A lysine stands out among the aspartates and glutamates that line one face of a haloacid dehalogenase superfamily enzyme (subfamily IA) from Eubacterium cellulosolvens. That face is the target for an 80-residue helical minibinder. All structures and outcomes here are computed, with each mutation's effect inferred from a model's assessment of the interface rather than from experiment.

Target sequence: MNNKTIPTDGIIFDVDGTLWDSTSIVADAWNKILRREFPEGVHIHHPGGNSDSPLLSADDLKKEFGKPLEDIIADLLPELSVQQQEDLMEKWYLAEDEALEEHAPAAFTGLEETLKVLRDQNYPLYIVSNCQAGYIETFLAATSLEDYFEDHLCPGDTDLLKADNIRLIAEKHNLKKAVYIGDIQNDCNAAREAGKVLAAADPRAGISFIWAAYGFGEVDAPDSVLMDIRELPELIRPAE

Starting binder: MSEEEKRKEEKRELRKLLKAKYKAFSKIDVAEVVIKVYVKRNGFASPEGKEAYESLFAFKEEAKKEIKKEIKRIKELLAQ

Here is the predicted structure of the unmutated complex.
């Protein structure tokens, strides 16, 4: 066995930080709401601790994306009451939908070309992301990539955790050697948890994790490292 | 209200409806996956249980088919 590639029968992708970067557009959309709702300003707990700005930056969102929105709001605006946070969450969801419809970013360079290669090699492709219902569809429509992906799932669809949704995709599509592609530690943790549950039912089943190192975060002990999306076909091979 | 503002408001309502349809589809789909996995691991306790399972799945598949038609129509309205 001289092959360092990962045996794979299905590829499950995260979105933000893995397939595109929506952070600037979403920050602008969220800031419009903050200016409207708090015209005198609001204190933001910036994750880097290096800013007194009353506005969110793309960098703030890069440090937060991957979490459920309620956790993101609690991190960024901990001084708001629970009711204020809930009201803001609904307004932010609506604002980001509108902004992404009008001004969606491009997918990361080389994504579609890579998806074509993977499809030609007969890998089924899926998406699992921590997002509201409709976000994945917005991504697919804005990038015209809908036809590449067989299925997708998010907590907004299911009210379940990322690990549960990864496992459900694998179960639904009878994947034994799926790989999850994500860019933050939470993605890796979710893939590991999903794999443990699958292996408990079938010892031959598991989920591997490939770290998209070009994304927003860092991951401890991934199964492989993806430095550019175009390299993905070189990291995997068909499962037996 | 201007025609542009009326159209923008109409699109917001269509997006809310579309999101609700995506959620409805997914909740049915996930329930089917959960039940299918349970049955694969444990089998059926009786012929009556098997018949109920098959009837429930036929009903759910028809419901998903109708939701897909609604989603397609909403997408067409948004594109106008």
């Amino acid at each position: 066995m001289n092959n360092k590639t990962i045996p794979t029968d299905g590829i499950i992708f995260d979105v933000d930080g893995t397939l595109w970067d929506s952070t600037s557009i979403v920050a602008d959309a969220w800031n419009k709401i903050l200016r409207r709702e708090f015209p005198e300003g609001v204190h933001i707990h910036h994750p880097g601790g290096n800013s007194d700005s009353p506005l969110l930056s793309a960098d703030d969102l890069k440090k937060e994306f991957g979490k459920p929105l309620e956790d993101i709001i609690a991190d960024l605006l901990p001084e708001l009451s629970v009711q204020q946070q809930e009201d803001l969450m609904e307004k932010w969801y609506l604002a980001e939908d509108e902004a992404l419809e009008e001004h969606a970013p491009a997918a990361f360079t080389g994504l579609e070309e890579t998806l074509k290669v993977l499809r030609d090699q007969n890998y089924p492709l899926y998406i699992v992301s921590n997002c509201q219902a409709g976000y994945i569809e917005t991504f697919l429509a804005a990038t015209s990539l809908e036809d590449y992906f067989e299925d997708h799932l998010c907590p907004g669809d299911t009210d379940l955790l990322k690990a549960d949704n990864i496992r459900l995709i694998a179960e639904k599509h009878n994947l034994k050697k799926a790989v999850y592609i994500g860019d933050i530690q939470n993605d890796c943790n979710a893939a590991r948890e999903a794999g443990k549950v699958l292996a408990a039912a079938d010892p031959r089943a598991g989920i591997s994790f490939i770290w998209a190192a070009y994304g927003f975060g860092e991951v401890d002990a991934p199964d492989s490292v993806l430095m550019d999306i175009r390299e993905l076909p070189e990291l995997i091979r068909p499962a037996e | 209200m201007s025609e542009e503002e009326k159209r923008k408001e109409e699109k917001r309502e269509l997006r809310k409806l579309l999101k609700a349809k995506y959620k409805a589809f997914s909740k049915i789909d996930v329930a089917e996956v959960v039940i299918k996995v349970y049955v694969k691991r444990n089998g059926f306790a009786s012929p009556e249980g098997k018949e109920a399972y098959e009837s429930l799945f036929a009903f759910k598949e028809e419901a998903k088919k109708e939701i897909k038609k609604e989603i397609k129509r909403i997408k067409e309205l948004l594109a106008q």

The binder lays its first helix across the site, and mutations fall in this helix unless noted. Its R12, R15 and K19 meet the target's acidic E98, E101 and D97. Midway along, K23, S26 and K27 face the target's G156 to D159 stretch. Farther on, D29 and V33 meet that lysine, the target's K172. Each design is compared with the parent sequence, meaning the best one so far.

The first design, V33I, is predicted to weaken binding. Valine and isoleucine both rest against the target's K172, so the contacts offer no clear reason for the decline.

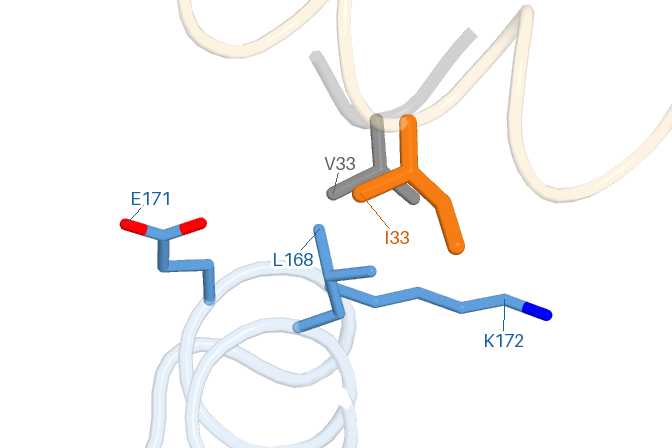
Binder mutation V33I near target L168, E171 and K172, with the old side chain gray, the new one orange and target residues blue. Dashes in these pictures mark polar contacts in a single prediction; the discussion ignores those that don't recur across predictions.

K23Q with V33D is far less likely to bind, by the model, which cannot place it reliably. Glutamine removes a positive charge beside the target's G156 and nearby aspartates, while aspartate puts a charge where valine lay against target K172. Either could be responsible.

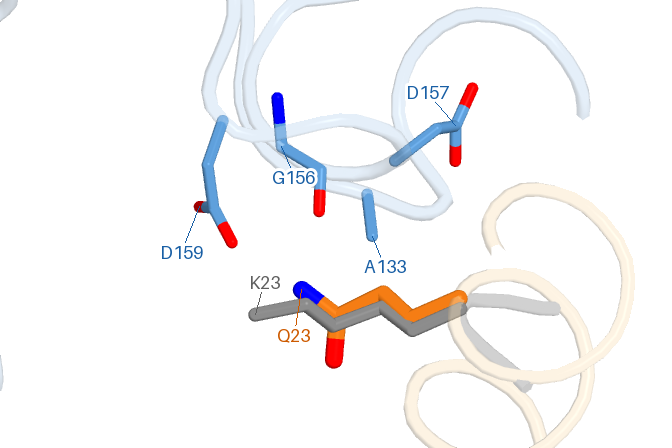
K23Q, laid onto the parent's pose, with target A133, G156, D157 and D159.

Pairing V33L with R41H is predicted to weaken binding greatly. No dependable arrangement emerges. Leucine reshapes the side chain facing target K172, and the shorter, mostly neutral histidine is a poor substitute in R41's salt bridge with target E171, but their effects cannot be separated.

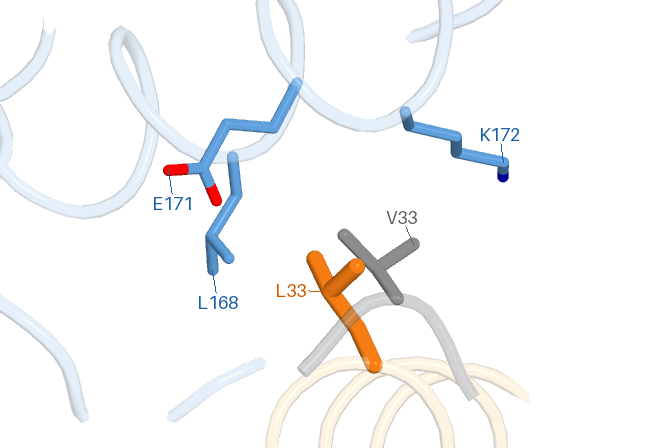
V33L beside target L168, E171 and K172.

K23R with K40S is predicted to strengthen binding. Where lysine only lay against target G156, arginine hydrogen-bonds to that residue's backbone, packs against A133 and D157, and forms a salt bridge with D159. Its broad, charged tip suits such a cluster of oxygens. Serine at 40 makes no lasting contact, but removes a positive charge near target K176. Both mutations may help, and both enter the parent sequence.

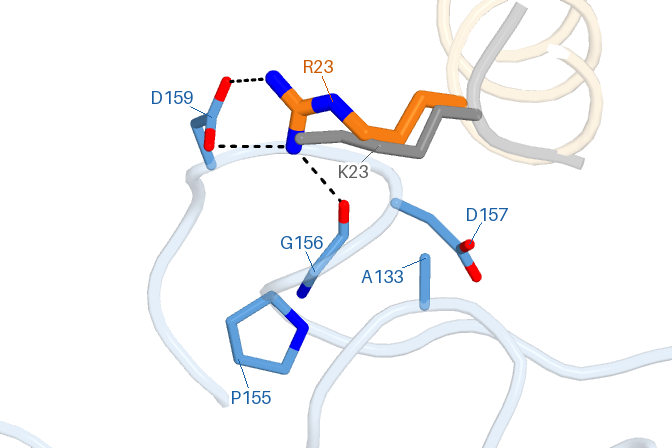
K23R among target A133, P155, G156, D157 and D159.

The model finds D29H with V33I much less likely to bind and gives it no trustworthy placement. Binder D29 sits uncomfortably near target D151, yet forms a salt bridge with K172. Histidine would ease the repulsion at the price of that pairing, though V33I was already unfavorable alone.

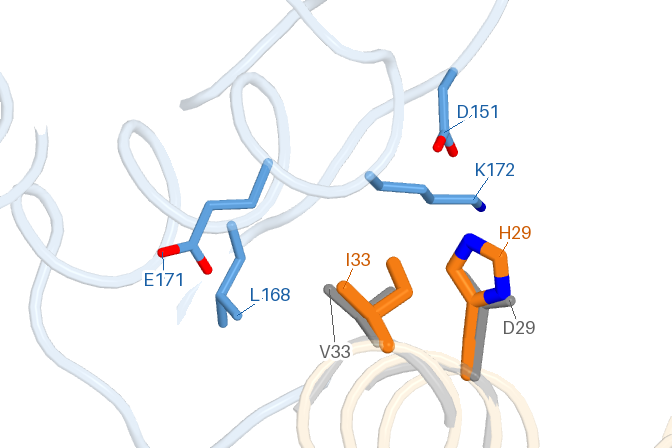
D29H and V33I, laid onto the parent's pose, with target D151, L168, E171 and K172.

For R23D with D29N, the prediction is much weaker binding. The binder's position becomes uncertain. Aspartate at 23 would face the target's D157 and D159 with their own charge, and asparagine at 29 neutralizes the partner of target K172, so both plausibly hurt.

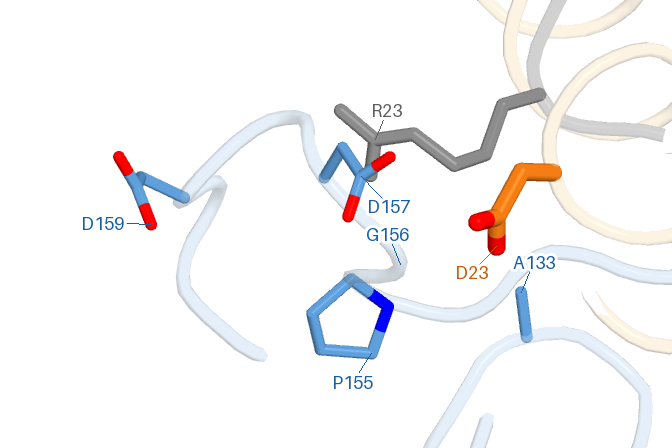
R23D near target A133, G156, D157 and D159.

K16Y with K27I is also far less likely to bind, by the model. The complex is too uncertain to read new contacts from. In the parent sequence, K16 rests on target L94 and K27 pairs with target D159. Tyrosine may be too bulky for the first role, and isoleucine lacks the charge for the second.

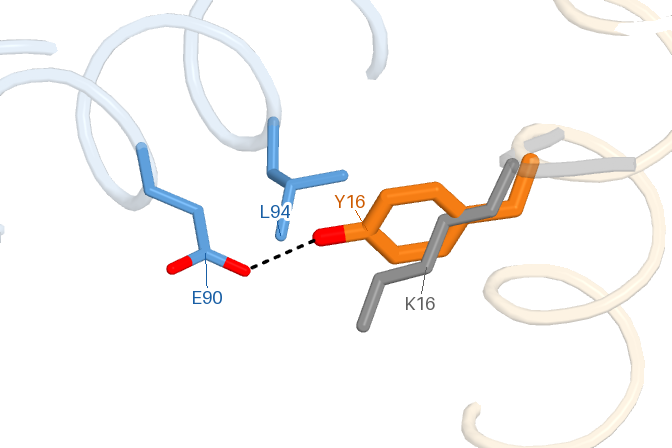
K16Y beside target E90 and L94.

V33I returns, now alongside R23 and S40, and is predicted to weaken binding sharply. Isoleucine reaches target L168 as well as K172, but the distant salt bridge between binder R12 and target E98 disappears. The extra bulk may nudge the whole helix, so an added contact need not be a gain.

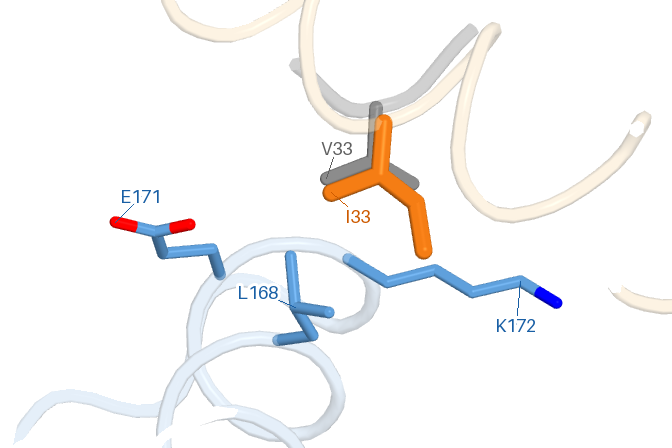
V33I with target L168, E171 and K172.

Combining R15H and Y22N makes binding much less likely, by the model. It finds no convincing fit. Binder R15 had formed salt bridges with target E98 and E101, while the Y22 ring covered target G134 and E137. Glycine leaves room for a ring to lie close, and the small asparagine probably cannot fill that space, although losing R15's charge could matter as much.

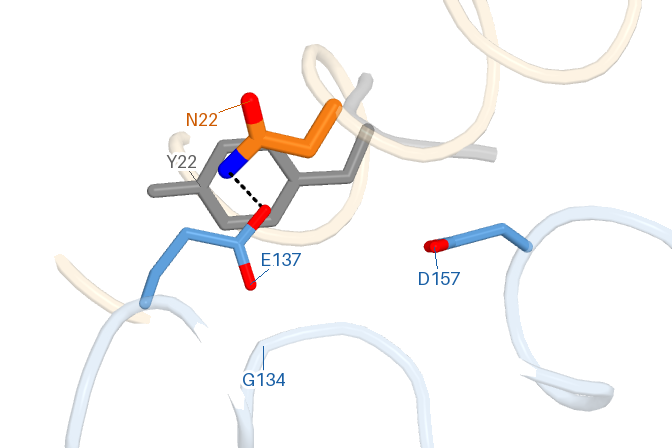
Y22N near target G134, E137 and D157.

R12H with R23Q is predicted to weaken binding. Histidine trades the salt bridge with target E98 for packing against L94, which binder K16 stops touching. Glutamine keeps the contact with target A133 and the hydrogen bond to the G156 backbone, but loses D157 and D159. A new salt bridge from binder K75 to target E146 does not make up the difference. The lost charge at 23 is a plausible cause, though not an isolated one.

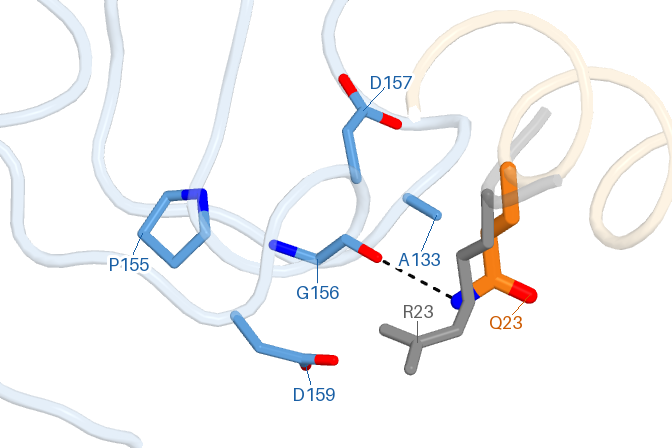
R23Q among target A133, G156, D157 and D159.

With R15E and K19V, predicted binding weakens drastically. The model settles on no firm orientation. Glutamate at 15 would repel the target's E98 and E101, and valine can reproduce neither K19's salt bridge with target D97 nor its hydrogen bond to Q132.

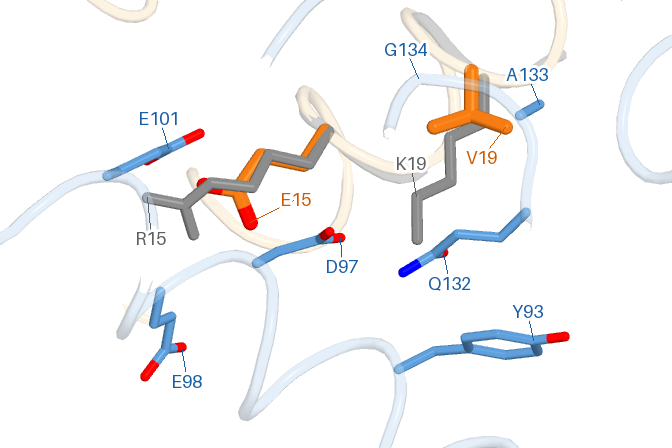
K19V and R15E, laid onto the parent's pose, with target D97, E98, E101 and Q132.

R23I with R41V is far less likely to bind, by the model. Isoleucine retains only the contact with target A133, having no polar tip for G156 or D159. R41 merely grazed target E171 and A201 in this parent, and valine holds no contact. The binder shifts: its S26 gains a hydrogen bond to target D157, while its D29 and V30 lose their packing against target K172 and L168. This suggests that R23 helps hold the helix in place.

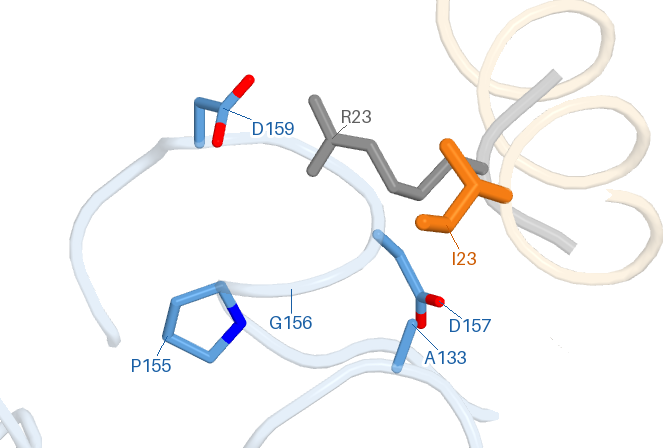
R23I near target A133, G156, D157 and D159.

A large weakening of binding is predicted for R23Y with S26P. No reliable complex results. Tyrosine lacks arginine's charge for target D159, and proline, replacing the serine against target D157, is liable to kink the helix because it cannot donate a backbone hydrogen bond.

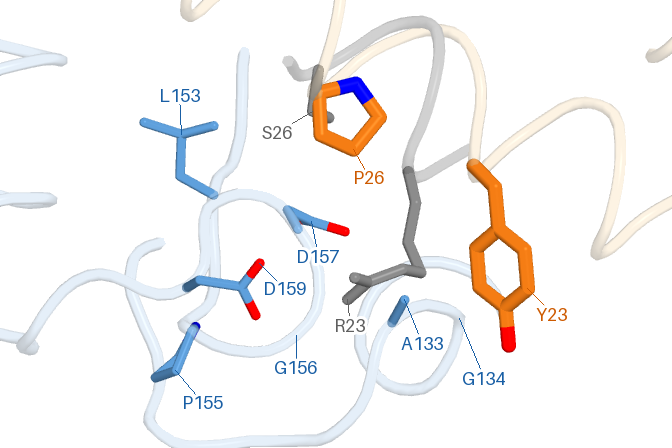
R23Y and S26P with target A133, L153, G156, D157 and D159.

V37I alone makes the binder much less likely to bind, by the model. Both side chains lie against target E171, but binder D29 loses its packing against target K172. As at position 33, one added carbon may disturb the seating of the helix.

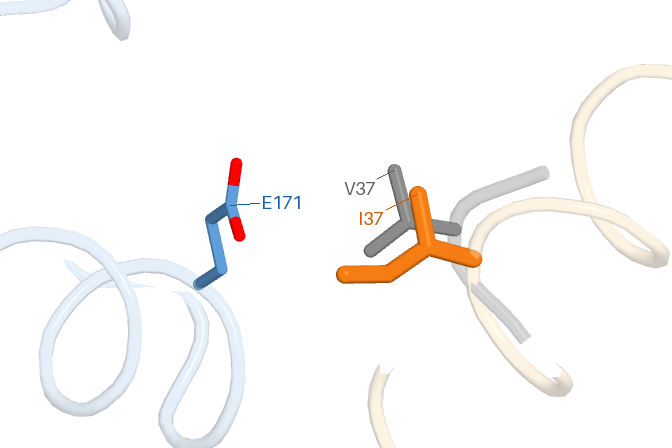
V37I beside target E171.

R12I is predicted to strengthen binding. It gives up the salt bridge with target E98 and rests on L94 instead, while binder R15 gains contact with target D97 and K27 with target T158. Covering a leucine with a nonpolar side chain may be worth more than an exposed charge pair. Histidine also reached L94, but its effect was entangled with R23Q. I12 joins the parent sequence.

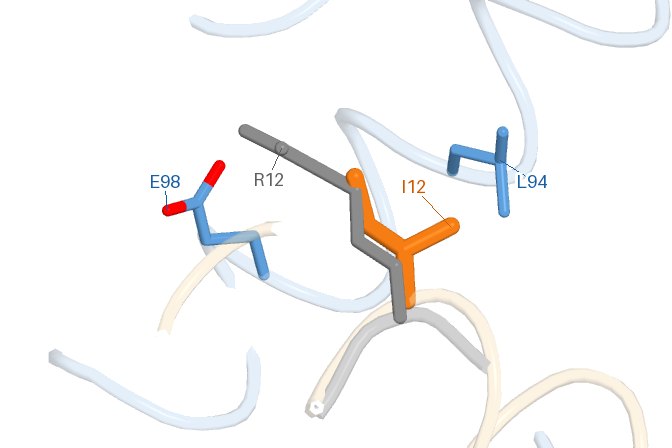
R12I with target L94 and E98.

V37T leaves the binder less likely to bind, by the model. Threonine has nearly valine's shape but swaps a methyl for a hydroxyl, and it only brushes target E171. Snug nonpolar contact with the glutamate's carbon chain seems to serve better.

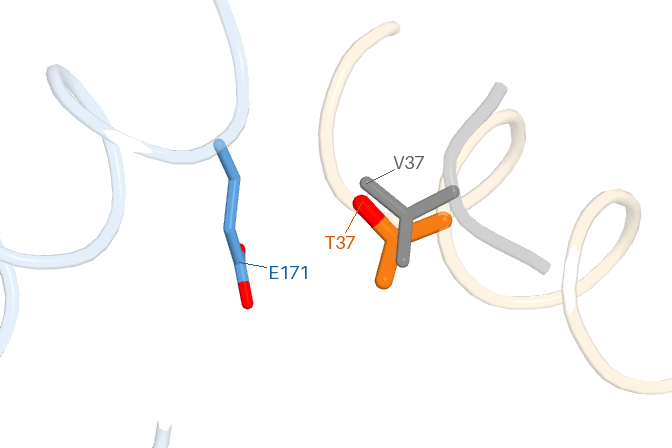
V37T beside target E171.

For S26A with F57I, the model predicts stronger binding. Alanine lies against target D157 just as serine did, and position 57, in the second helix, makes no lasting target contact before or after. The contacts do not explain the gain. Alanine's preference for helices or altered packing within the binder could contribute, and both mutations are kept.

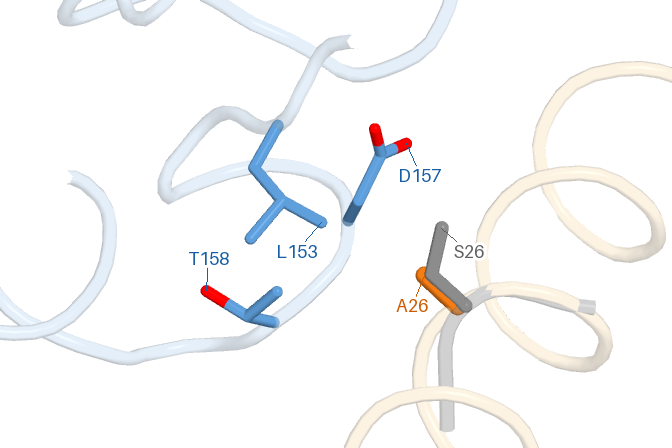
S26A near target L153, D157 and T158.

That design is the best overall. It carries R12I, K23R, S26A, K40S and F57I, and is predicted to bind much more strongly than the starting binder. Its interface is modelled with confidence, and binder K8 now pairs with target E98.

Final binder: MSEEEKRKEEKIELRKLLKAKYRAFAKIDVAEVVIKVYVSRNGFASPEGKEAYESLIAFKEEAKKEIKKEIKRIKELLAQ

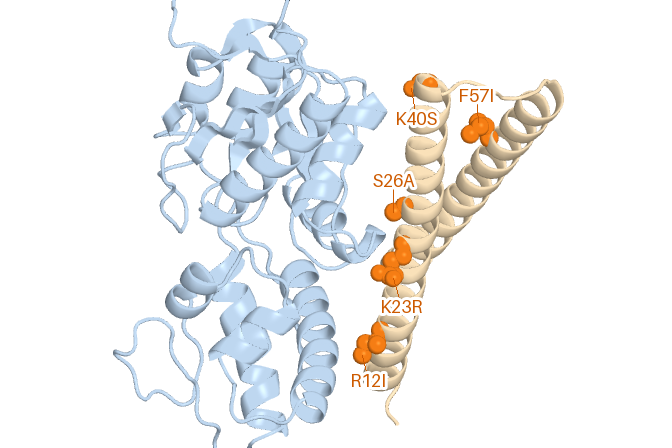
The final complex, with the target pale blue, the binder pale orange and side chains that differ from the start as orange spheres.

The predictions favor a binder with one intact helix that answers this target's acidic patches with long, positive side chains. Arginine at 23 reaches the target's G156 backbone and D159, supported by K27, while binder R15 and K19 serve target E101, D97 and Q132. Binder D29 supplies the opposite charge for target K172, and R41 can pair with target E171. Most evidence for these charges comes from paired mutations, so their individual worth is uncertain.

Between the charges, the predictions favor closely fitted packing: isoleucine at 12 on target L94, the Y22 ring over target G134, a small residue at 26, and valines at 30, 33 and 37 along target L168, K172 and E171. They argue against enlarging V33 or V37, making V37 polar, or stripping the charge from R23. Acidic residues facing the target's carboxylates and proline within the helix are also best avoided, and so, more tentatively, is a positive charge at 40 beside target K176.